Mutations in an antibody Fv designed against NrdH-redoxin

The target is NrdH-redoxin, a small bacterial redox protein with a thioredoxin-like fold.

Target sequence: MADTRLVIYSTPTCPYCKRAKEYLFRKGIPYAEHNVAADRDAAREMVKKSGQLSVPVITIDDKVIVGFNQTQLDRLLSTPRRALEPGAPSSGPGNNNRGLI

Starting Fv: VH: QVQLQESGPGLVQPSQSLSITCTVSGFSLTDYRVHWVRQSPGKGLEWLGVILPSGLEVYNAAFISRLSISKDNSKSQVFFKMNSLQTNDTAIYFCVRSDMDGSELDYWGQGTLVTVSA VL: DVLMTQTPLSLPVSLGDQASISCRSSQTLEDDNGDEFLEWYLQKPGQSPKLLIYKGSNRYSGVPDRFSGSGSGTDFTLKISRVEAADLGVYYCFQSFIVPLTFGGGTKLEIK

Predicted complex (target, then binder):
Amino acid sequence: MADTRLVIYSTPTCPYCKRAKEYLFRKGIPYAEHNVAADRDAAREMVKKSGQLSVPVITIDDKVIVGFNQTQLDRLLSTPRRALEPGAPSSGPGNNNRGLI
Amino acid sequence: QVQLQESGPGLVQPSQSLSITCTVSGFSLTDYRVHWVRQSPGKGLEWLGVILPSGLEVYNAAFISRLSISKDNSKSQVFFKMNSLQTNDTAIYFCVRSDMDGSELDYWGQGTLVTVSA
Amino acid sequence: DVLMTQTPLSLPVSLGDQASISCRSSQTLEDDNGDEFLEWYLQKPGQSPKLLIYKGSNRYSGVPDRFSGSGSGTDFTLKISRVEAADLGVYYCFQSFIVPLTFGGGTKLEIK
């Protein structure tokens, strides 16, 4: 958990969640998984970070991805943690919507 | 065979509380979400909140100070309580299902009219 | 909150006409997967709303193929290729992307 950059918020029935996990397994990328259908605290965290009720929600460090996007995952995973590119703003899409819990 | 049925008081006086029970059949509350939506002439359809399979409640911020949603999985019932009603809370109140992965509102109850009048 | 704007408010038609209803959101409803979190509902007189289209363009089970949804981002359209009497009522768009979830104001499809 502490060494894992990537967290996936998922449910057992979610097809895109399955695809995302299969992709991560093939690439050898470690991740933590939270089942938001069973874990109330994980569900609250997902909504707080994303403003979303829909799964999957994937976080990489402080960035939030809503849904499964392989290209975006590849880009974020190739970026060193907390690094800035020259001329690029360092801002995440995450936690811009606070769903009231 | 999926059904949701609202049962509520019909008439409520201003400043009082509203309690509605949604009884569901044909699915389990451990597998599906139940949303609350109301419909009024002045504001149309309004989403009020949802209770998830996990038991987490998520509310529309406009109602969070006076609304609570709870459930009893074993009784297949969802409970809606709203405090401090005023006349502009007069509406048809619906309970509505979606699957655990999203918020596509696939089965709606028949709705119950709640009139708030002095 | 995401504002959902429907036009027109009222759409008079003759049976057999094509009908087109517009829904615009105040922000994108597209997730990072490219899915559009926009639904369409029909409420016939005296009835509860019924789901017609989900994720922008997918017909719900049992919905005739004369209904089609299209659009992306902030602009969405529902088309009915040949209006039947059973299609009359009020159509609502709904965004299921960002809490609080929000409906459009409705479009009444009615006979000329």
């Amino acid at each position: 958990m502490a060494d894992t950059r990537l967290v996936i918020y998922s449910t057992p029935t979610c097809p895109y969640c399955k695809r995302a996990k299969e992709y991560l397994f093939r690439k050898g990328i470690p991740y933590a998984e939270h089942n938001v259908a069973a874990d109330r605290d994980a569900a609250r965290e997902m909504v707080k970070k994303s403003g979303q009720l829909s799964v999957p929600v994937i976080t990489i460090d402080d960035k939030v991805i809503v849904g499964f996007n392989q290209t975006q995952l590849d880009r974020l995973l190739s970026t060193p943690r907390r690094a800035l590119e020259p001329g690029a703003p360092s801002s995440g899409p995450g936690n811009n919507n606070r769903g009231l819990i | 065979q999926v059904q949701l049925q609202e049962s509520g008081p019909g008439l409520v006086q201003p400043s009082q509380s509203l309690s509605i029970t949604c009884t569901v059949s044909g699915f389990s509350l451990t597998d599906y979400r139940v949303h609350w939506v109301r419909q009024s002439p002045g504001k149309g359809l309004e989403w009020l909140g949802v209770i998830l399979p996990s038991g987490l409640e998520v509310y529309n911020a406009a109602f969070i100070s006076r609304l609570s949603i709870s459930k009893d999985n074993s009784k297949s019932q969802v409970f809606f309580k709203m405090n401090s009603l005023q006349t502009n809370d007069t509406a048809i109140y619906f309970c509505v299902r979606s699957d655990m992965d999203g918020s596509e509102l696939d089965y709606w109850g028949q709705g119950t009219l709640v009139t708030v009048s002095a | 909150d995401v504002l959902m704007t429907q036009t027109p408010l009222s759409l008079p038609v003759s049976l057999g006409d094509q009908a087109s209803i517009s829904c615009r959101s105040s922000q994108t409803l597209e997730d990072d997967n490219g899915d559009e979190f926009l639904e369409w509902y029909l409420q016939k007189p005296g009835q509860s709303p019924k789901l017609l289209i989900y994720k922008g363009s997918n017909r719900y089970s049992g919905v005739p193929d004369r209904f089609s949804g299209s659009g992306s981002g902030t602009d969405f359209t529902l088309k009915i290729s040949r209006v039947e009497a059973a299609d009359l009522g009020v159509y609502y768009c709904f965004q299921s992307f960002i809490v609080p979830l929000t409906f459009g104001g409705g479009t009444k499809l009615e006979i000329k």

The site spans T11 to Y16, a loop and helix from V36 to V47, the G51 to V55 loop, and the stretch from I65 to Q72. Binder residues carry H: or L: for the heavy or light chain and are numbered sequentially along each chain, while target residues have no prefix. All structures and binding effects reported here are predictions, not measurements.

Round 1. H:V50D+H:G55N is predicted to fall far short of the starting design. H:V50 packs against L53 and H:G55 grazes R40, but the variant cannot be placed reliably on the target. A charge beside a leucine may be costly, though either mutation could be responsible.

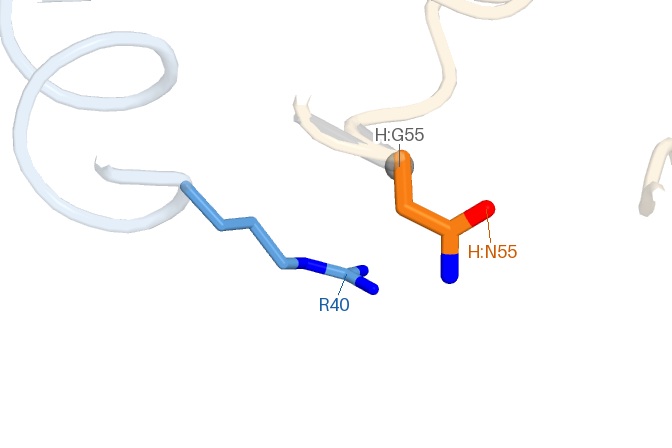
H:G55N near R40, overlaid on the earlier pose, with the old side chain gray, the new one orange and target residues blue. The close-ups each come from a single predicted structure, whose polar contacts are dashed; the text counts only contacts that most of the models share.

Round 2. According to the model, H:S54R+H:S103F likely diminishes binding greatly. The pose changes: H:S54 forms a backbone hydrogen bond with A37 and packs on R40, whereas the arginine only brushes A37. Its bulk and charge may suit the neighborhood of R40 poorly. The phenylalanine packs on L53, which H:S103 only grazes, and on the target's L100.

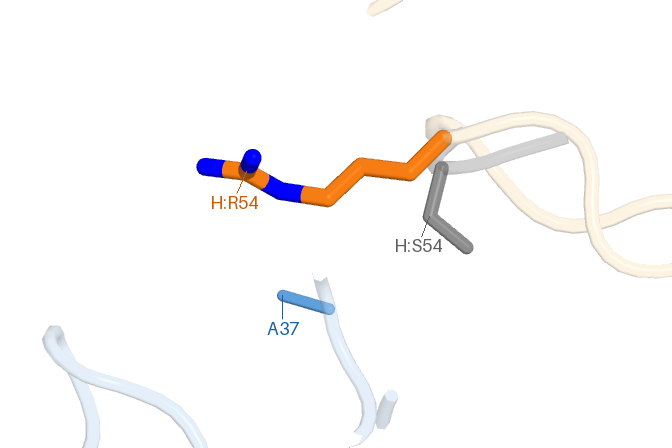
H:S54R near A37, with the old binder overlaid on the new pose.

Round 3. If we introduce H:V50Y+H:E57W, we expect much looser binding. No dependable pose emerges. Tryptophan cannot reproduce the H:E57 salt bridge to R40, and tyrosine may be too large for the valine's place against L53.

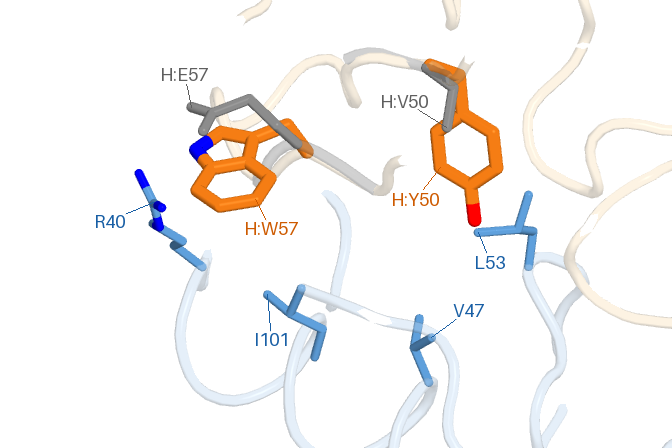
H:E57W+H:V50Y with R40, V47 and L53, overlaid on the earlier pose.

Round 4. For H:S103N+L:D31N+L:N33Q, the computed verdict is roughly neutral. H:N103 now packs on L53, and L:N31 retains the V66 contact. L:Q33 still lies against Y16, G67 and F68, but its hydrogen bond moves from Y16 to the F68 backbone. Losses elsewhere may offset any gain: H:V50 and L:L101 leave L53, and L:V99 loses its bond to G51. The starting design remains the best design so far.

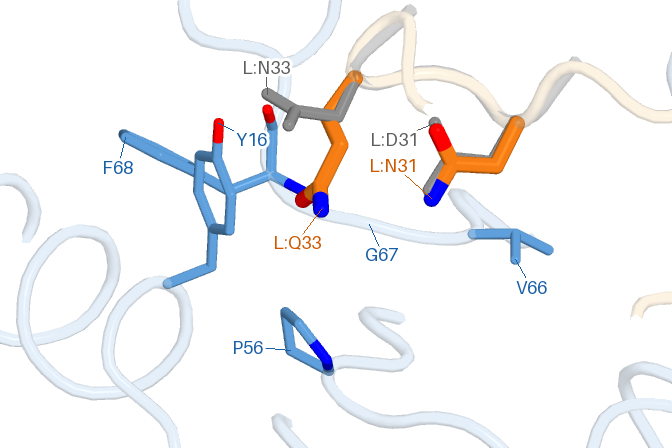
L:N33Q+L:D31N with Y16, V66, G67 and F68.

Round 5. H:D101T+H:S103F+L:D31V is a large predicted loss for binding. H:D101 hydrogen-bonds to T11, T13 and the V55 backbone and packs on C14 and V55, while the other two positions face L53 and V66. The variant's placement is too uncertain to show which change matters, although H:S103F has now featured in two poor combinations.

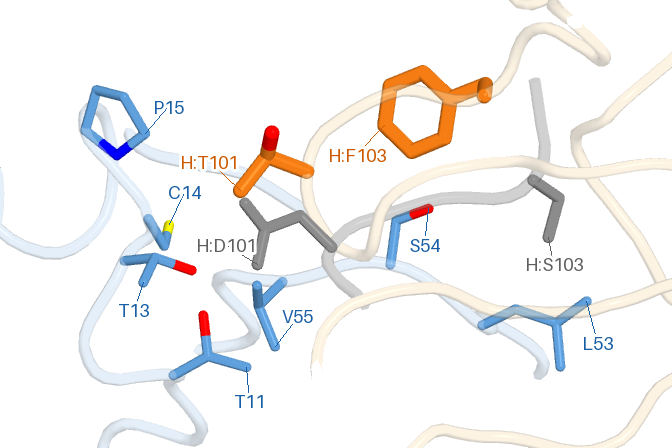
H:D101T+H:S103F with T11, T13, C14, L53 and V55.

Round 6. Put simply, H:G55D+L:N33Q is predicted to make the Fv hold the target more tightly. Where glycine grazes R40, H:D55 makes a hydrogen bond through its backbone, and its negative charge plausibly suits the arginine. Neighboring H:S54 gains a bond to the V36 backbone and packing on A37 and A38. L:Q33 again trades the Y16 bond for one to the F68 backbone. Both mutations enter the best design so far.

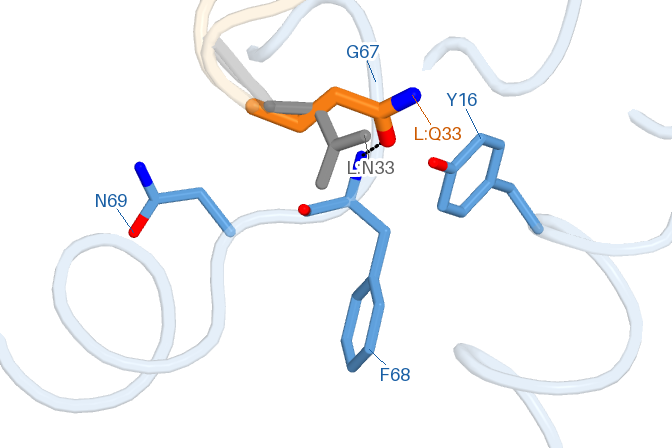
L:N33Q with Y16, G67, F68 and N69.

Round 7. H:P53I+H:V58A+H:G102R is predicted to underperform the best design so far by a wide margin. Alanine gives up the packing of H:V58 on V47 and L53, probably because it is too short. The larger H:I53 and H:R102 only brush A37 and S54. H:S54 also loses its A37 bond and A38 contact, and H:M100 leaves A37.

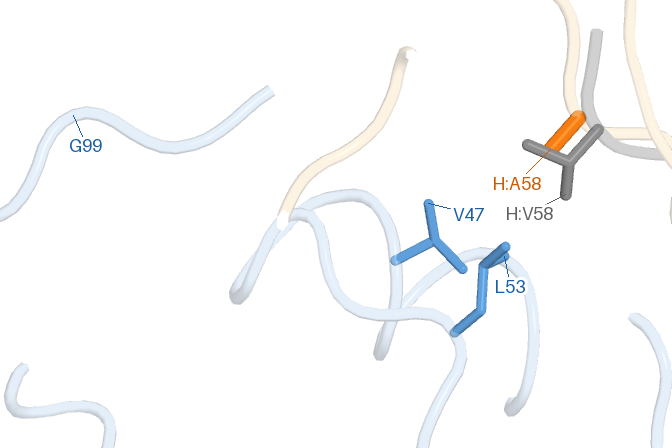
H:V58A with V47 and L53.

Round 8. The model suggests that H:Y59N+L:D32L+L:V99E sharply weakens binding. L:L32 keeps the I65 contact and N69 bond and touches Q72, but loses both of the aspartate's hydrogen bonds to the V66 backbone. L:E99 keeps the G51 bond but gives up the packing on L53, a poor partner for a charge. H:N59 loses only a faint contact with the target's tail. The H:S54 contact with A38 and the H:D55 bond to R40 also disappear.

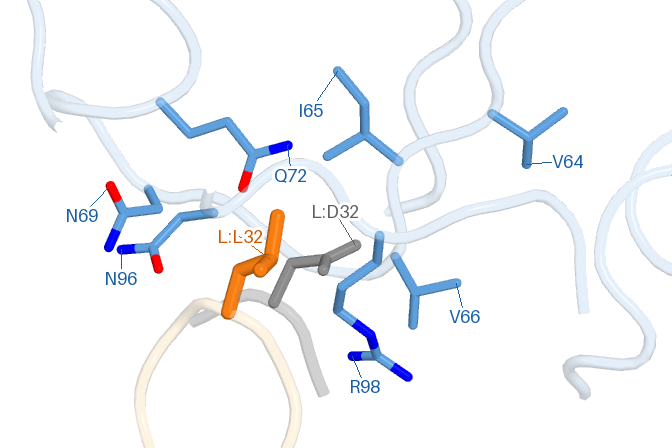
L:D32L with I65, V66, N69 and Q72.

Round 9. With H:D99S+H:D101I, we expect looser binding. Isoleucine retains packing on C14 but loses the aspartate's bonds to T11, T13 and V55. H:G102 gains a bond to S54, while contacts with A37, A38 and R40 are lost. Neither residue at H:99 steadily touches the target, so any effect there is presumably indirect, perhaps through the shape of CDR-H3.

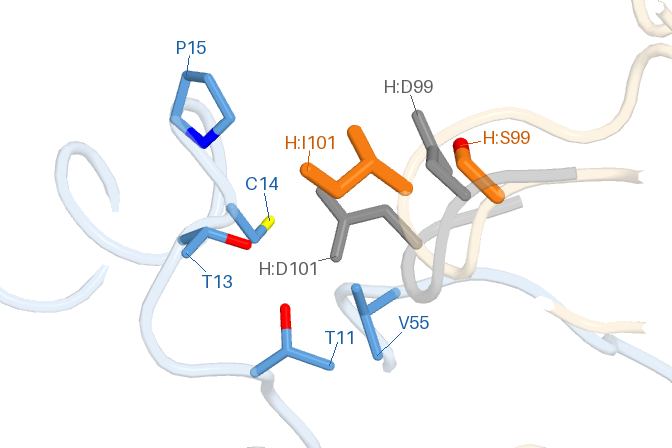
H:D101I+H:D99S with T11, T13, C14, P15 and V55.

Round 10. For H:L56G+H:D101A, the computed verdict is a large loss. The variant finds no reliable pose. Glycine removes the side chain that lies along the helix at R40, A43 and R44, and alanine offers little to the surface around C14, so both changes plausibly leave gaps.

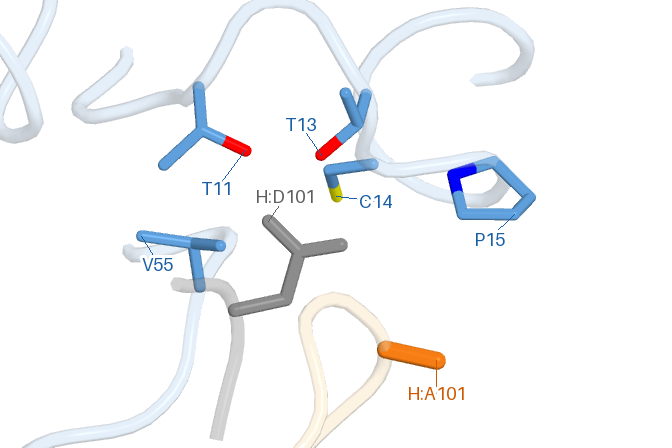
H:D101A with T11, T13, C14 and V55, overlaid on the earlier pose.

Round 11. H:S54R+L:F97L is a major predicted loss for binding. H:S54 bonds to the V36 and A37 backbone and fits against A37, A38 and R40, while L:F97 packs on Q52 and bonds to it through its backbone. The variant's pose is uncertain, but a second setback involving H:S54R suggests that this turn has little room for arginine.

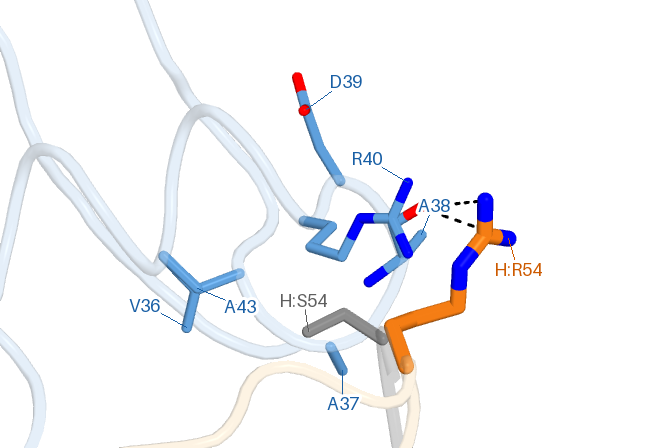
H:S54R with V36, A37, A38 and R40.

Round 12. In short, H:R33D+L:Q33N is predicted to tighten the hold on the target. H:R33 packs on L53 and bonds to its backbone, whereas H:D33 makes no steady contact. The restored L:N33 keeps only the F68 packing. H:S54 loses its V36 bond and its packing on A37 and A38, while H:M100 gains V36 packing and a backbone bond with V55. These contacts do not readily explain the gain, though removing the arginine may let CDR-H3 settle differently. Both mutations are carried forward.

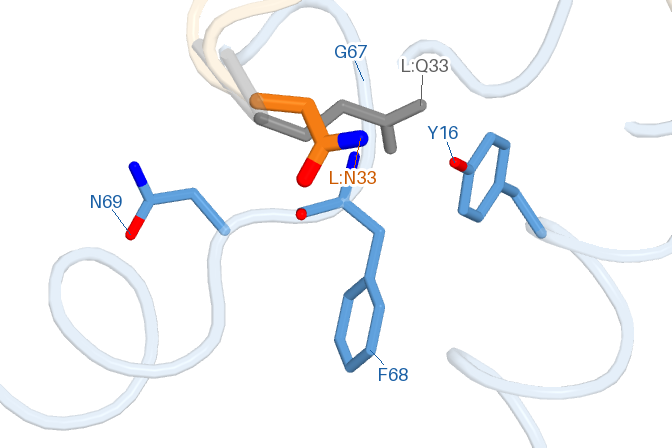
L:Q33N with Y16, G67, F68 and N69.

Round 13. H:S54N+L:L101P is predicted to trail the best design so far badly. Asparagine bonds to the V36 backbone and touches A38 and R40, but loses the A37 bond, and proline largely withdraws from L53. The H:E57 salt bridge, the H:P53 contact with A37 and the H:M100 contact with T11 also go. New CDR-L1 packing on Y16, G67 and Q72 apparently cannot compensate.

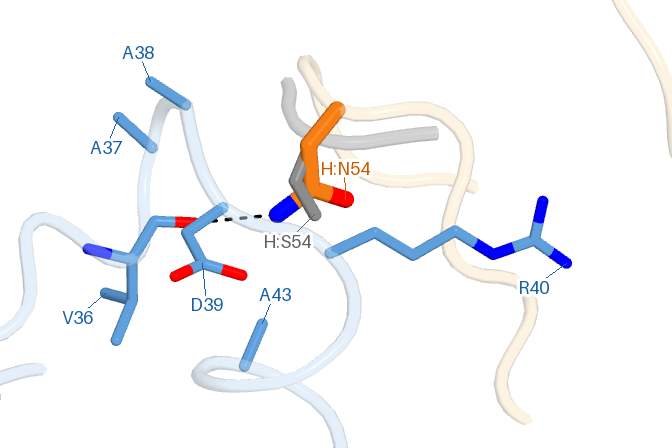
H:S54N with V36, A37, A38 and R40.

Round 14. By the model's account, H:D101I+H:S103N+L:D31N likely enhances binding. H:I101 exchanges the bonds to T11 and T13 for packing on P15 as well as C14, both good partners for a nonpolar side chain. H:N103 packs on L53 and S54, where serine only grazes S54. L:N31 stays on V66, and L:N33 gains a bond to the F68 backbone. These mutations appear in the losing or neutral combinations of rounds 9 and 4, so their value seems to depend on context. All three join the best design so far.

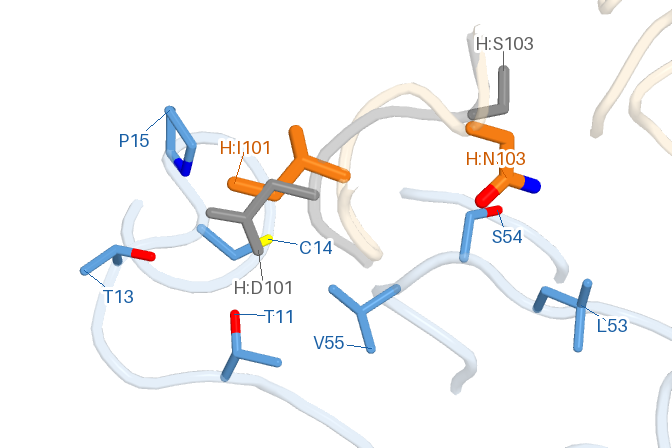
H:D101I+H:S103N with C14, P15, L53 and S54.

Round 15. If we introduce L:N33Q+L:I98T, we expect binding to hold about steady. Glutamine keeps the asparagine's Y16 and F68 interactions and adds G67. Threonine bonds to the G51 backbone, which isoleucine only skims. The new bond may merely replace one to water, and neither mutation is kept.

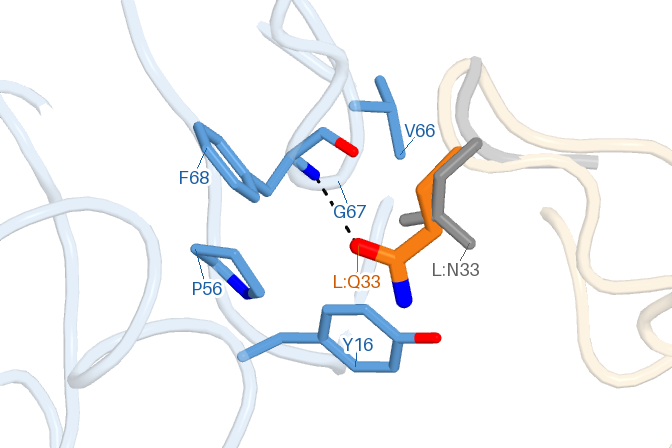
L:N33Q with Y16, G67 and F68.

Round 16. For H:L52V+H:L56Q+H:N103Q, the computed verdict is a heavy loss. No trustworthy pose results. H:L52 only brushes A43 and L53, whereas H:L56 packs along the R40 helix and H:N103 against L53 and S54. Together with round 10, this hints that H:56 needs a nonpolar side chain, though neither round isolates it.

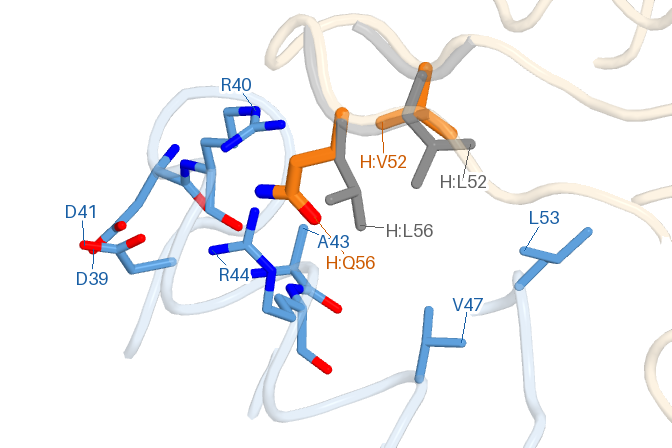
H:L56Q+H:L52V with R40, A43, R44 and L53, overlaid on the earlier pose.

Round 17. H:I101S+L:V99S is a predicted loss for binding. H:S101 only skims C14 and P15, where isoleucine packs, and L:S99 keeps the backbone bond with G51 but leaves L53. Both serines appear too small and polar to replace the lost packing.

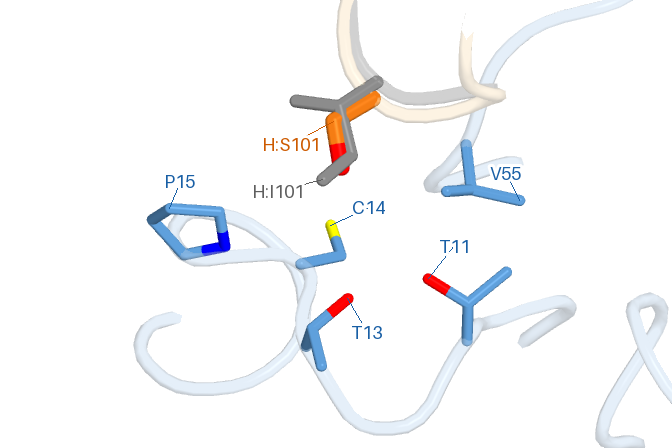
H:I101S with T11, C14, P15 and V55.

The best design overall comes from round 14 and carries H:R33D+H:G55D+H:D101I+H:S103N+L:D31N, with L:N33 back at its starting identity. It is predicted to bind far better than the starting Fv, with a confidently modelled interface.

Final Fv: VH: QVQLQESGPGLVQPSQSLSITCTVSGFSLTDYDVHWVRQSPGKGLEWLGVILPSDLEVYNAAFISRLSISKDNSKSQVFFKMNSLQTNDTAIYFCVRSDMIGNELDYWGQGTLVTVSA VL: DVLMTQTPLSLPVSLGDQASISCRSSQTLENDNGDEFLEWYLQKPGQSPKLLIYKGSNRYSGVPDRFSGSGSGTDFTLKISRVEAADLGVYYCFQSFIVPLTFGGGTKLEIK

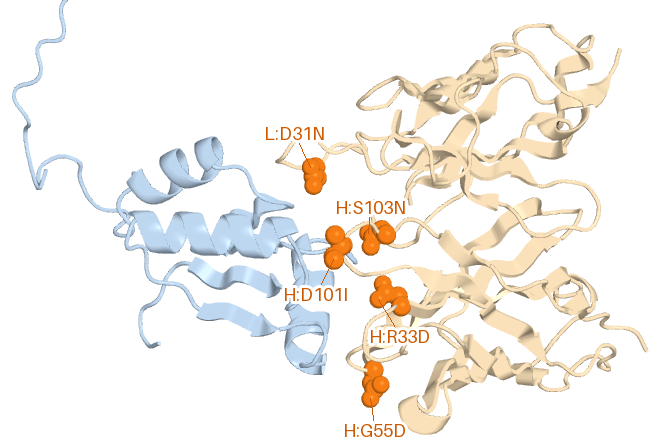
The final complex, with the target pale blue, the binder pale orange and side chains that differ from the start as orange spheres.

The predictions favor a binder that surrounds L53 with the nonpolar H:V50, H:V58, L:V99 and L:L101, joined by H:N103. Along the R40 helix they favor leucine at H:56, an acidic partner for R40 at H:57, and a small serine at H:54 against A37. In CDR-H3, H:M100 covers T11 and V36, and H:101 does well either with aspartate bonding to T11 and T13 or, in the final context, with isoleucine on C14 and P15. On the light chain, the favored features are aspartate at L:32 for the V66 backbone, either asparagine or glutamine at L:33 beside Y16 and F68, and backbone bonds from L:F97 and L:V99 to Q52 and G51.

The predictions disfavor combinations that enlarge H:54, remove the H:57 charge, put phenylalanine at H:103, shrink H:56 or H:101, or make the nonpolar residues around L53 smaller or charged. Because every round changes several positions, these preferences are inferences about combinations rather than isolated effects.